Q: The target is a bacterial DNA repair protein of the HhH-GPD family: MRSDRQRLLLDMYAAMSARLGPSGWWPGETPLEVAIGAVLTQNTAWGNVEKAIANLRDAGLLSDVGALLAASPQLVEACIRPSGYFRMKTTRLRDLMLFFDEACAGDLDALSASAGEDGDALRERLLSVKGIGPETADSILLYAFGHPSFVVDAYTRRILSRHGLLPEDVHYDEMRDFFMDVLDPDPVLYNEFHALIVRVAKGWCHKSRPDCAACPLGPFMEGCAC

The starting binder is a nanobody, numbered sequentially along its chain: EVQLVESGGGVVQPGGSLRLSCAASGFTSRTYAEYWYRQAAGIERELIASITSLGGTSYVDSVKGRFTISRDNSENTMYLQMNSLRAEDTGLYYCAKLVTDSSPRGRRRSTVKTVWGQGTLVTVSS

Folding the sequences together gives this model.
Amino acid sequence: MRSDRQRLLLDMYAAMSARLGPSGWWPGETPLEVAIGAVLTQNTAWGNVEKAIANLRDAGLLSDVGALLAASPQLVEACIRPSGYFRMKTTRLRDLMLFFDEACAGDLDALSASAGEDGDALRERLLSVKGIGPETADSILLYAFGHPSFVVDAYTRRILSRHGLLPEDVHYDEMRDFFMDVLDPDPVLYNEFHALIVRVAKGWCHKSRPDCAACPLGPFMEGCAC
Amino acid sequence: EVQLVESGGGVVQPGGSLRLSCAASGFTSRTYAEYWYRQAAGIERELIASITSLGGTSYVDSVKGRFTISRDNSENTMYLQMNSLRAEDTGLYYCAKLVTDSSPRGRRRSTVKTVWGQGTLVTVSS
Repeated sequence: MRSDRQRLLLDMYAAMSARLGPSGWWPGETPLEVAIGAVLTQNTAWGNVEKAIANLRDAGLLSDVGALLAASPQLVEACIRPSGYFRMKTTRLRDLMLFFDEACAGDLDALSASAGEDGDALRERLLSVKGIGPETADSILLYAFGHPSFVVDAYTRRILSRHGLLPEDVHYDEMRDFFMDVLDPDPVLYNEFHALIVRVAKGWCHKSRPDCAACPLGPFMEGCAC
Repeated sequence: EVQLVESGGGVVQPGGSLRLSCAASGFTSRTYAEYWYRQAAGIERELIASITSLGGTSYVDSVKGRFTISRDNSENTMYLQMNSLRAEDTGLYYCAKLVTDSSPRGRRRSTVKTVWGQGTLVTVSS
């Protein structure tokens, strides 16, 4: 049972990896930049997140937690306008920066080191931050801190439901546990697995008219919605 | 850096048997799964057998009951026992491993990727 699911997931991983090669994901330079990006990517194409990050960098707002807290809301909004929802995201970024200041005095390396001992506790604390949902919290844990927390999203939902592995209306944590119940807590594996899922969803498993015949996951189809 | 070398391919009559070997050299910090793929002329490479770190095995329907994947206790060598061979089994056979690609020389990022052998040719003909 669990051995069968592990086999399926690793076979799917191998098929995606063979077709696509390494993803190089997440390309941020610091844990802080990655955490900010995790908020900015909410409902936003990655290219627009990159523009917003570049604006923040040029304005000197990625140097430390304090820089973003000291900036006027209007400056932050202008920088992140390419990512959309910029007034809401400005508030979310400030709340996240306040959390980091309170939790570790802005020393994200110290917070990351503590996550290795209390990762579940850190996840719950991140979830308490207004505007930080499970996907954003897990993205910060995995990509900024290297903590083995599997990130799932709408792309994961679409692929898993189309393959008949989970219902379309599955709760986030149940979908996350589908992977974590059978995969070792390995942030290198988790990082690349999620990146490959996203790339497959964008390249073949489109929302409309998926290209299942060309899809690297096509051989795993049973009960395809198309 | 892991390198894989297949051996044991050759020409065999229908109904015959072959045993393929996959010798690994170099080391990786972690192996997640091991595979045999097959590629017939003009056709895309097909996964035909897999074995995971937990020992779960899988076979494509066309080889079930005829082929057996196994590995040495040392994890240095993987095998594919091929019985009751058919003309349709003709092709280039590749071993592959899903491994952590970490660099002790300070690469900024590790990843999990598939490493491939060069392939060994199996020809089934009378």

A: All structures and binding outcomes here are computed predictions, not measurements.

Q: What does T114→V in the binder's CDR3 do?

A: It is expected to hurt. Valine replaces threonine's hydroxyl with a methyl group, but neither binder is placed reliably on the target, so contacts cannot explain the result. The start remains the parent sequence.

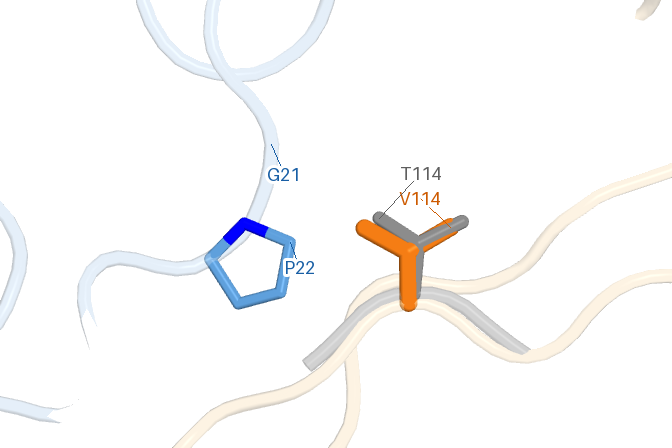
T114→V near target G21 and P22, with the old binder laid onto the new pose, the old side chain gray, the new one orange and target residues blue. Throughout, dashed lines are the polar contacts of just the one model drawn; the text follows the consensus of the predictions, so the two can differ.

Q: And G56→A in CDR2?

A: Predicted binding is reduced, and the mutation is dropped. Alanine restricts the backbone more than glycine does, but the binder's position is uncertain with either.

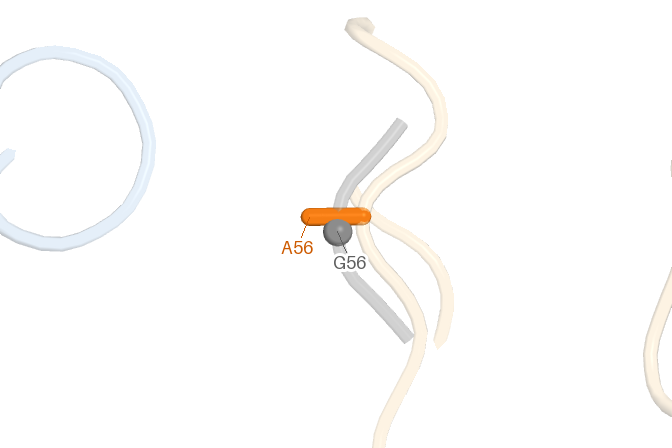
G56→A, with the old binder overlaid on the new pose and no target residue close enough to draw.

Q: What about S58→G, also in CDR2?

A: The modelled interaction gets weaker, so serine stays. Glycine removes a small polar side chain, and there is no dependable complex to show why that matters.

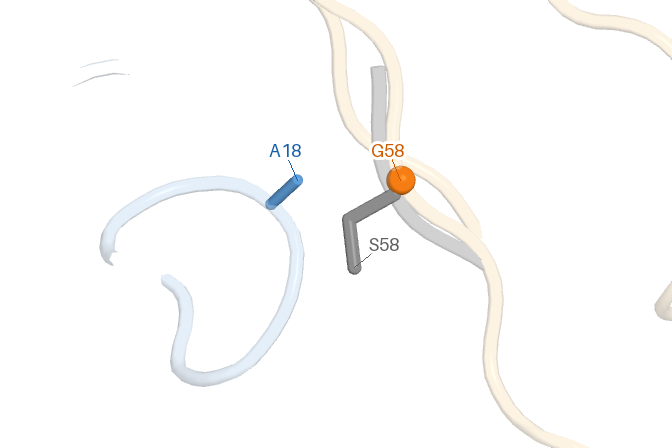
S58→G near target A18, with the old binder overlaid on the new pose.

Q: How does T111→M in CDR3 fare?

A: This variant is expected to be a weaker binder and is set aside. A short polar side chain becomes long and hydrophobic, while the binding mode stays unresolved.

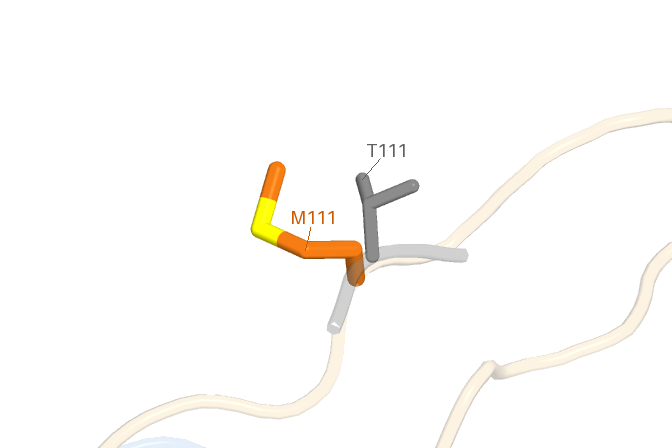
T111→M, with the old binder overlaid on the new pose and no target residue within drawing range.

Q: What happens with L54→D in CDR2?

A: Predicted binding is greatly improved, and this variant becomes the parent sequence. The nanobody now has a well-defined place on the target, although D54 only grazes target Q6. A carboxylate may suit this edge of the interface, near the positive target R2 and R7, better than a hydrophobic leucine. The direct contact alone is too slight to explain the gain.

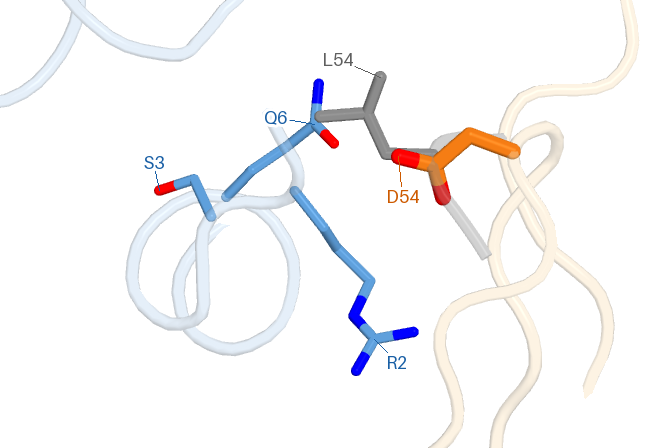
L54→D with target R2, S3 and Q6.

Q: From that parent sequence, what does S58→M do?

A: It is expected to hurt, so S58 is kept. Serine lightly touches target D11, and the longer methionine makes only marginal contact with target R7 and D11. Elsewhere, binder R109 loses its hydrogen bond to the backbone of target W26. A hydrophobic chain may be a poor match for two charged neighbours.

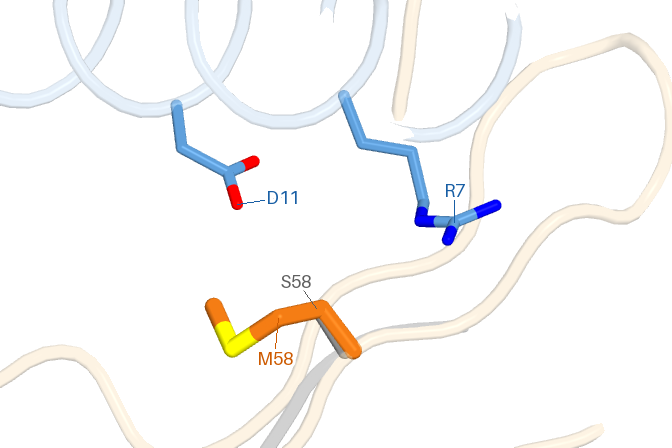
S58→M with target R7 and D11.

Q: And T114→Y in CDR3?

A: The modelled interaction gets much weaker, and the mutation is discarded. T114 uses its backbone to hydrogen-bond with target S17, whereas the tyrosine variant cannot be placed reliably at all. The aromatic ring is plausibly too bulky to lie against this helix.

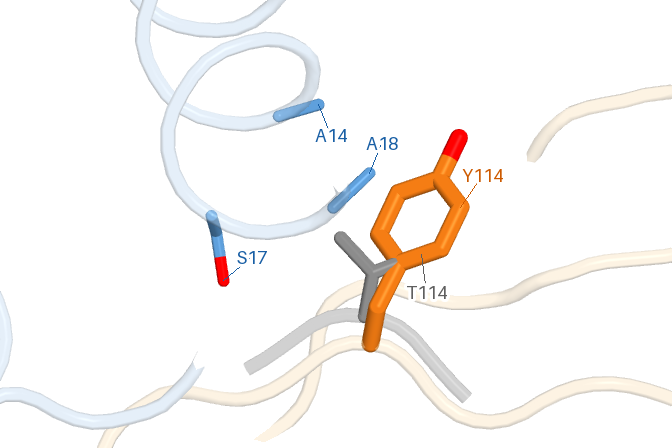
T114→Y with target A14, S17 and A18.

Q: What comes of V112→A, in the same loop?

A: Predicted binding is sharply reduced, so valine stays. V112 nestles against target Y13, V188 and L189, and its backbone hydrogen-bonds to Y13. With alanine, the binding mode becomes uncertain. Valine's two extra carbons probably fill a hydrophobic patch between the target's helices and help anchor CDR3.

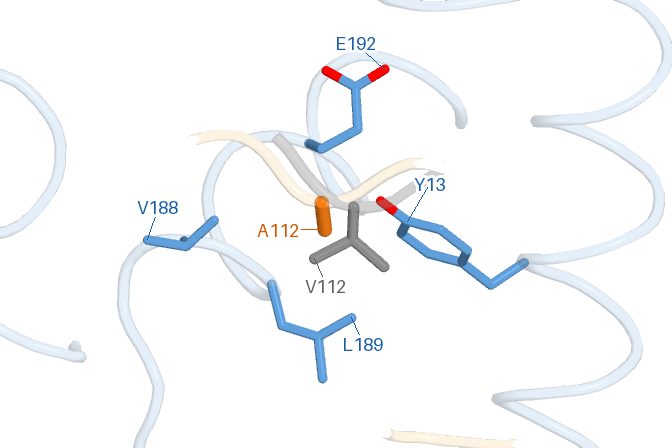
V112→A with target Y13, V188, L189 and E192.

Q: How about G56→T in CDR2?

A: Predicted binding is essentially unchanged, and the parent sequence keeps glycine. G56 just reaches target R7, while threonine rests against both S3 and R7. Binder R109, however, loses its hydrogen bond to the target W26 backbone, so the gain and loss may offset each other.

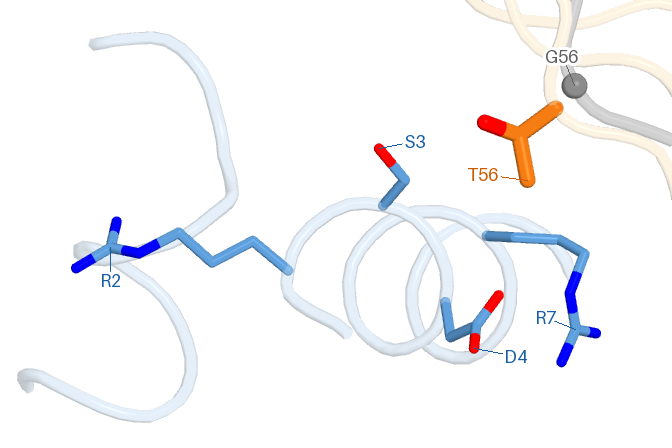
G56→T with target R2, S3, D4 and R7.

Q: What does K113→I in CDR3 do?

A: It is expected to help and is carried forward. Lysine and isoleucine both merely brush target S17 and P22, so the contacts do not explain the difference. Removing a charge or steadying the loop with a β-branched residue might contribute.

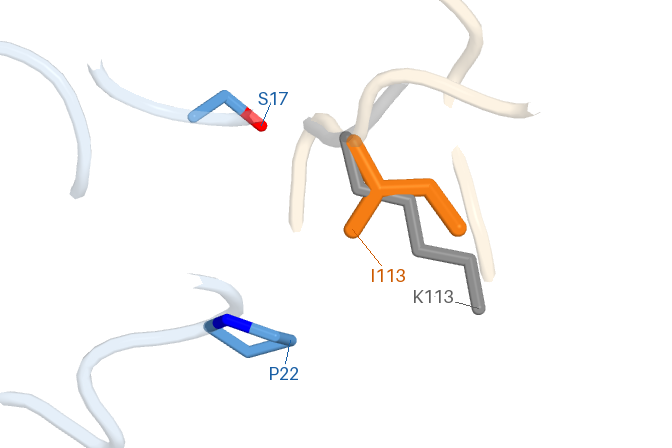
K113→I with target S17 and P22.

Q: The next step is T114→V again, now alongside D54 and I113. How does it compare?

A: The modelled interaction gets stronger, and V114 joins the parent sequence. Before the mutation, T114 hydrogen-bonds to the target A14 backbone, bonds to S17 through both side chain and backbone, and lies against A18. Valine trades these for nonpolar contact with A14.

A hydrophobic side chain of threonine's size may suit this helix face without the bulk of tyrosine. The same mutation is expected to hurt in the starting sequence, so its benefit seems to depend on the rest of the binder, perhaps on CDR3 already being seated.

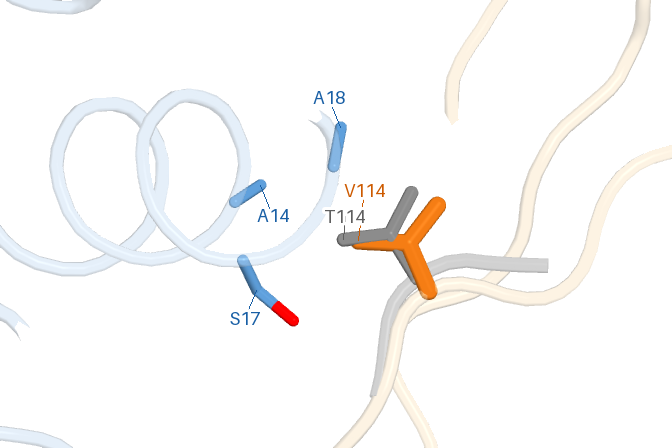
T114→V with target A14, S17 and A18.

Q: And T57→E in CDR2?

A: Predicted binding stays about the same, so the mutation is not adopted. Threonine has a faint contact with target R7, and E57 forms a hydrogen bond to it. That bond comes from the binder's backbone, and the new carboxylate makes no salt bridge, which may be why the charge adds little.

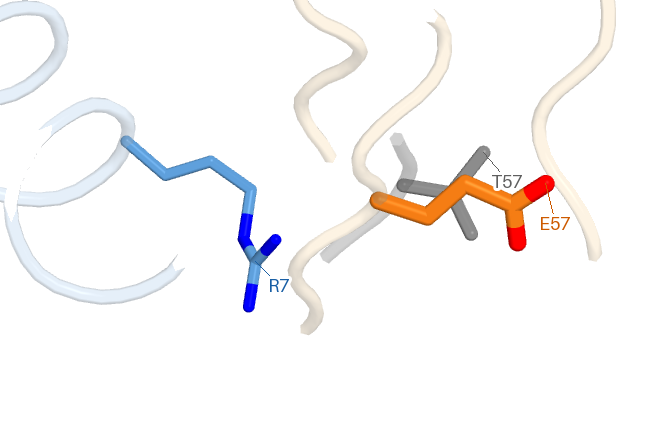
T57→E with target R7.

Q: What is the effect of Y32→R in CDR1?

A: This variant is expected to be a far weaker binder, and tyrosine is retained. Y32 fits against target L10, D186 and L189 while hydrogen-bonding to D186. Arginine makes a salt bridge with D186 but gives up that packing. The charge pair apparently cannot replace a ring covering two leucines.

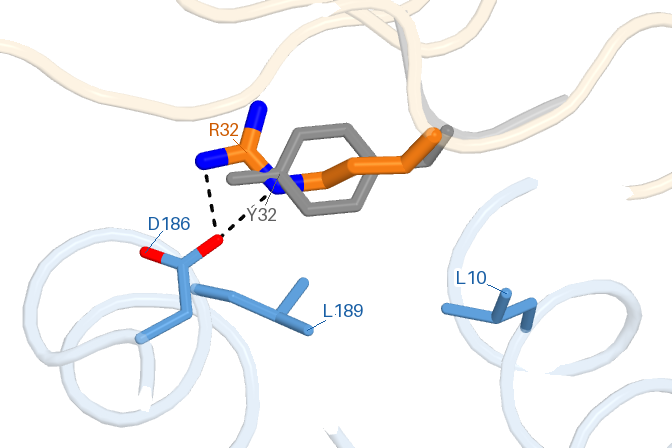
Y32→R with target L10, D186 and L189.

Q: What about S50→I in CDR2?

A: Predicted binding is reduced, so the parent sequence stands. Serine sits just within reach of target D11, whereas isoleucine leans on target R7. Binder S58 also settles against R7, but binder R109 loses its hydrogen bond to the target W25 backbone. The added bulk may shift the nanobody at CDR3's expense.

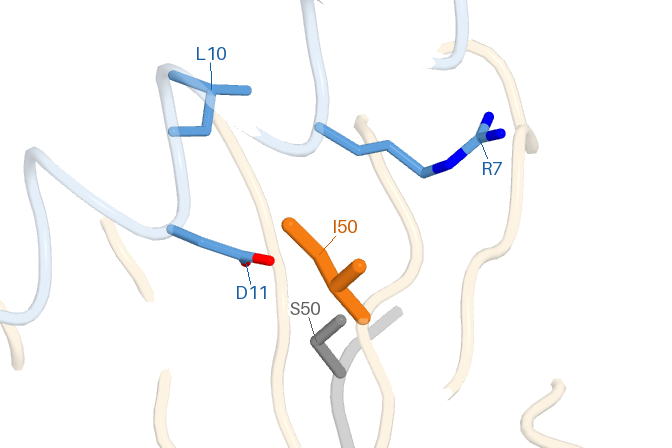
S50→I with target R7, L10 and D11.

Q: Which design is best overall?

A: The L54→D/K113→I/T114→V variant has a confidently modelled interface and is expected to be a much stronger binder than the start: EVQLVESGGGVVQPGGSLRLSCAASGFTSRTYAEYWYRQAAGIERELIASITSDGGTSYVDSVKGRFTISRDNSENTMYLQMNSLRAEDTGLYYCAKLVTDSSPRGRRRSTVIVVWGQGTLVTVSS

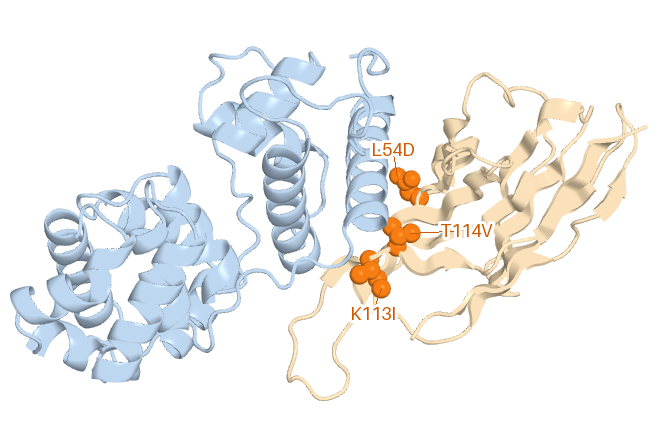
The whole final complex, with the target pale blue, the binder pale orange and the L54→D/K113→I/T114→V side chains as orange spheres.

Q: What does this target want from a binder?

A: The predictions favor a hydrophobic core laid across its helices. Binder V112 covers target Y13, V188 and L189, with binder L98 against L10 and Y13 and binder S110 against V188. Binder Y32 supplies both a ring for target L10 and L189 and a hydrogen bond to D186. Binder Y35 and V114 meet target A14, and binder W116 meets A18.

Polar contacts surround that core. Binder R30 forms salt bridges with target D184 and D186, binder E44 pairs with target R19, and binder R109 hydrogen-bonds to the backbone of target W25 and W26, though no step mutates these three binder residues.

On the binder, the predictions favor aspartate over leucine at 54, isoleucine over lysine at 113 and, with those present, a compact valine at 114. They disfavor shrinking V112, exchanging the Y32 ring for arginine, putting tyrosine at 114, or replacing the serines at 50 and 58 with larger hydrophobic residues. Extra contact with target R7 brings no predicted gain in the variants at 50, 56, 57 and 58.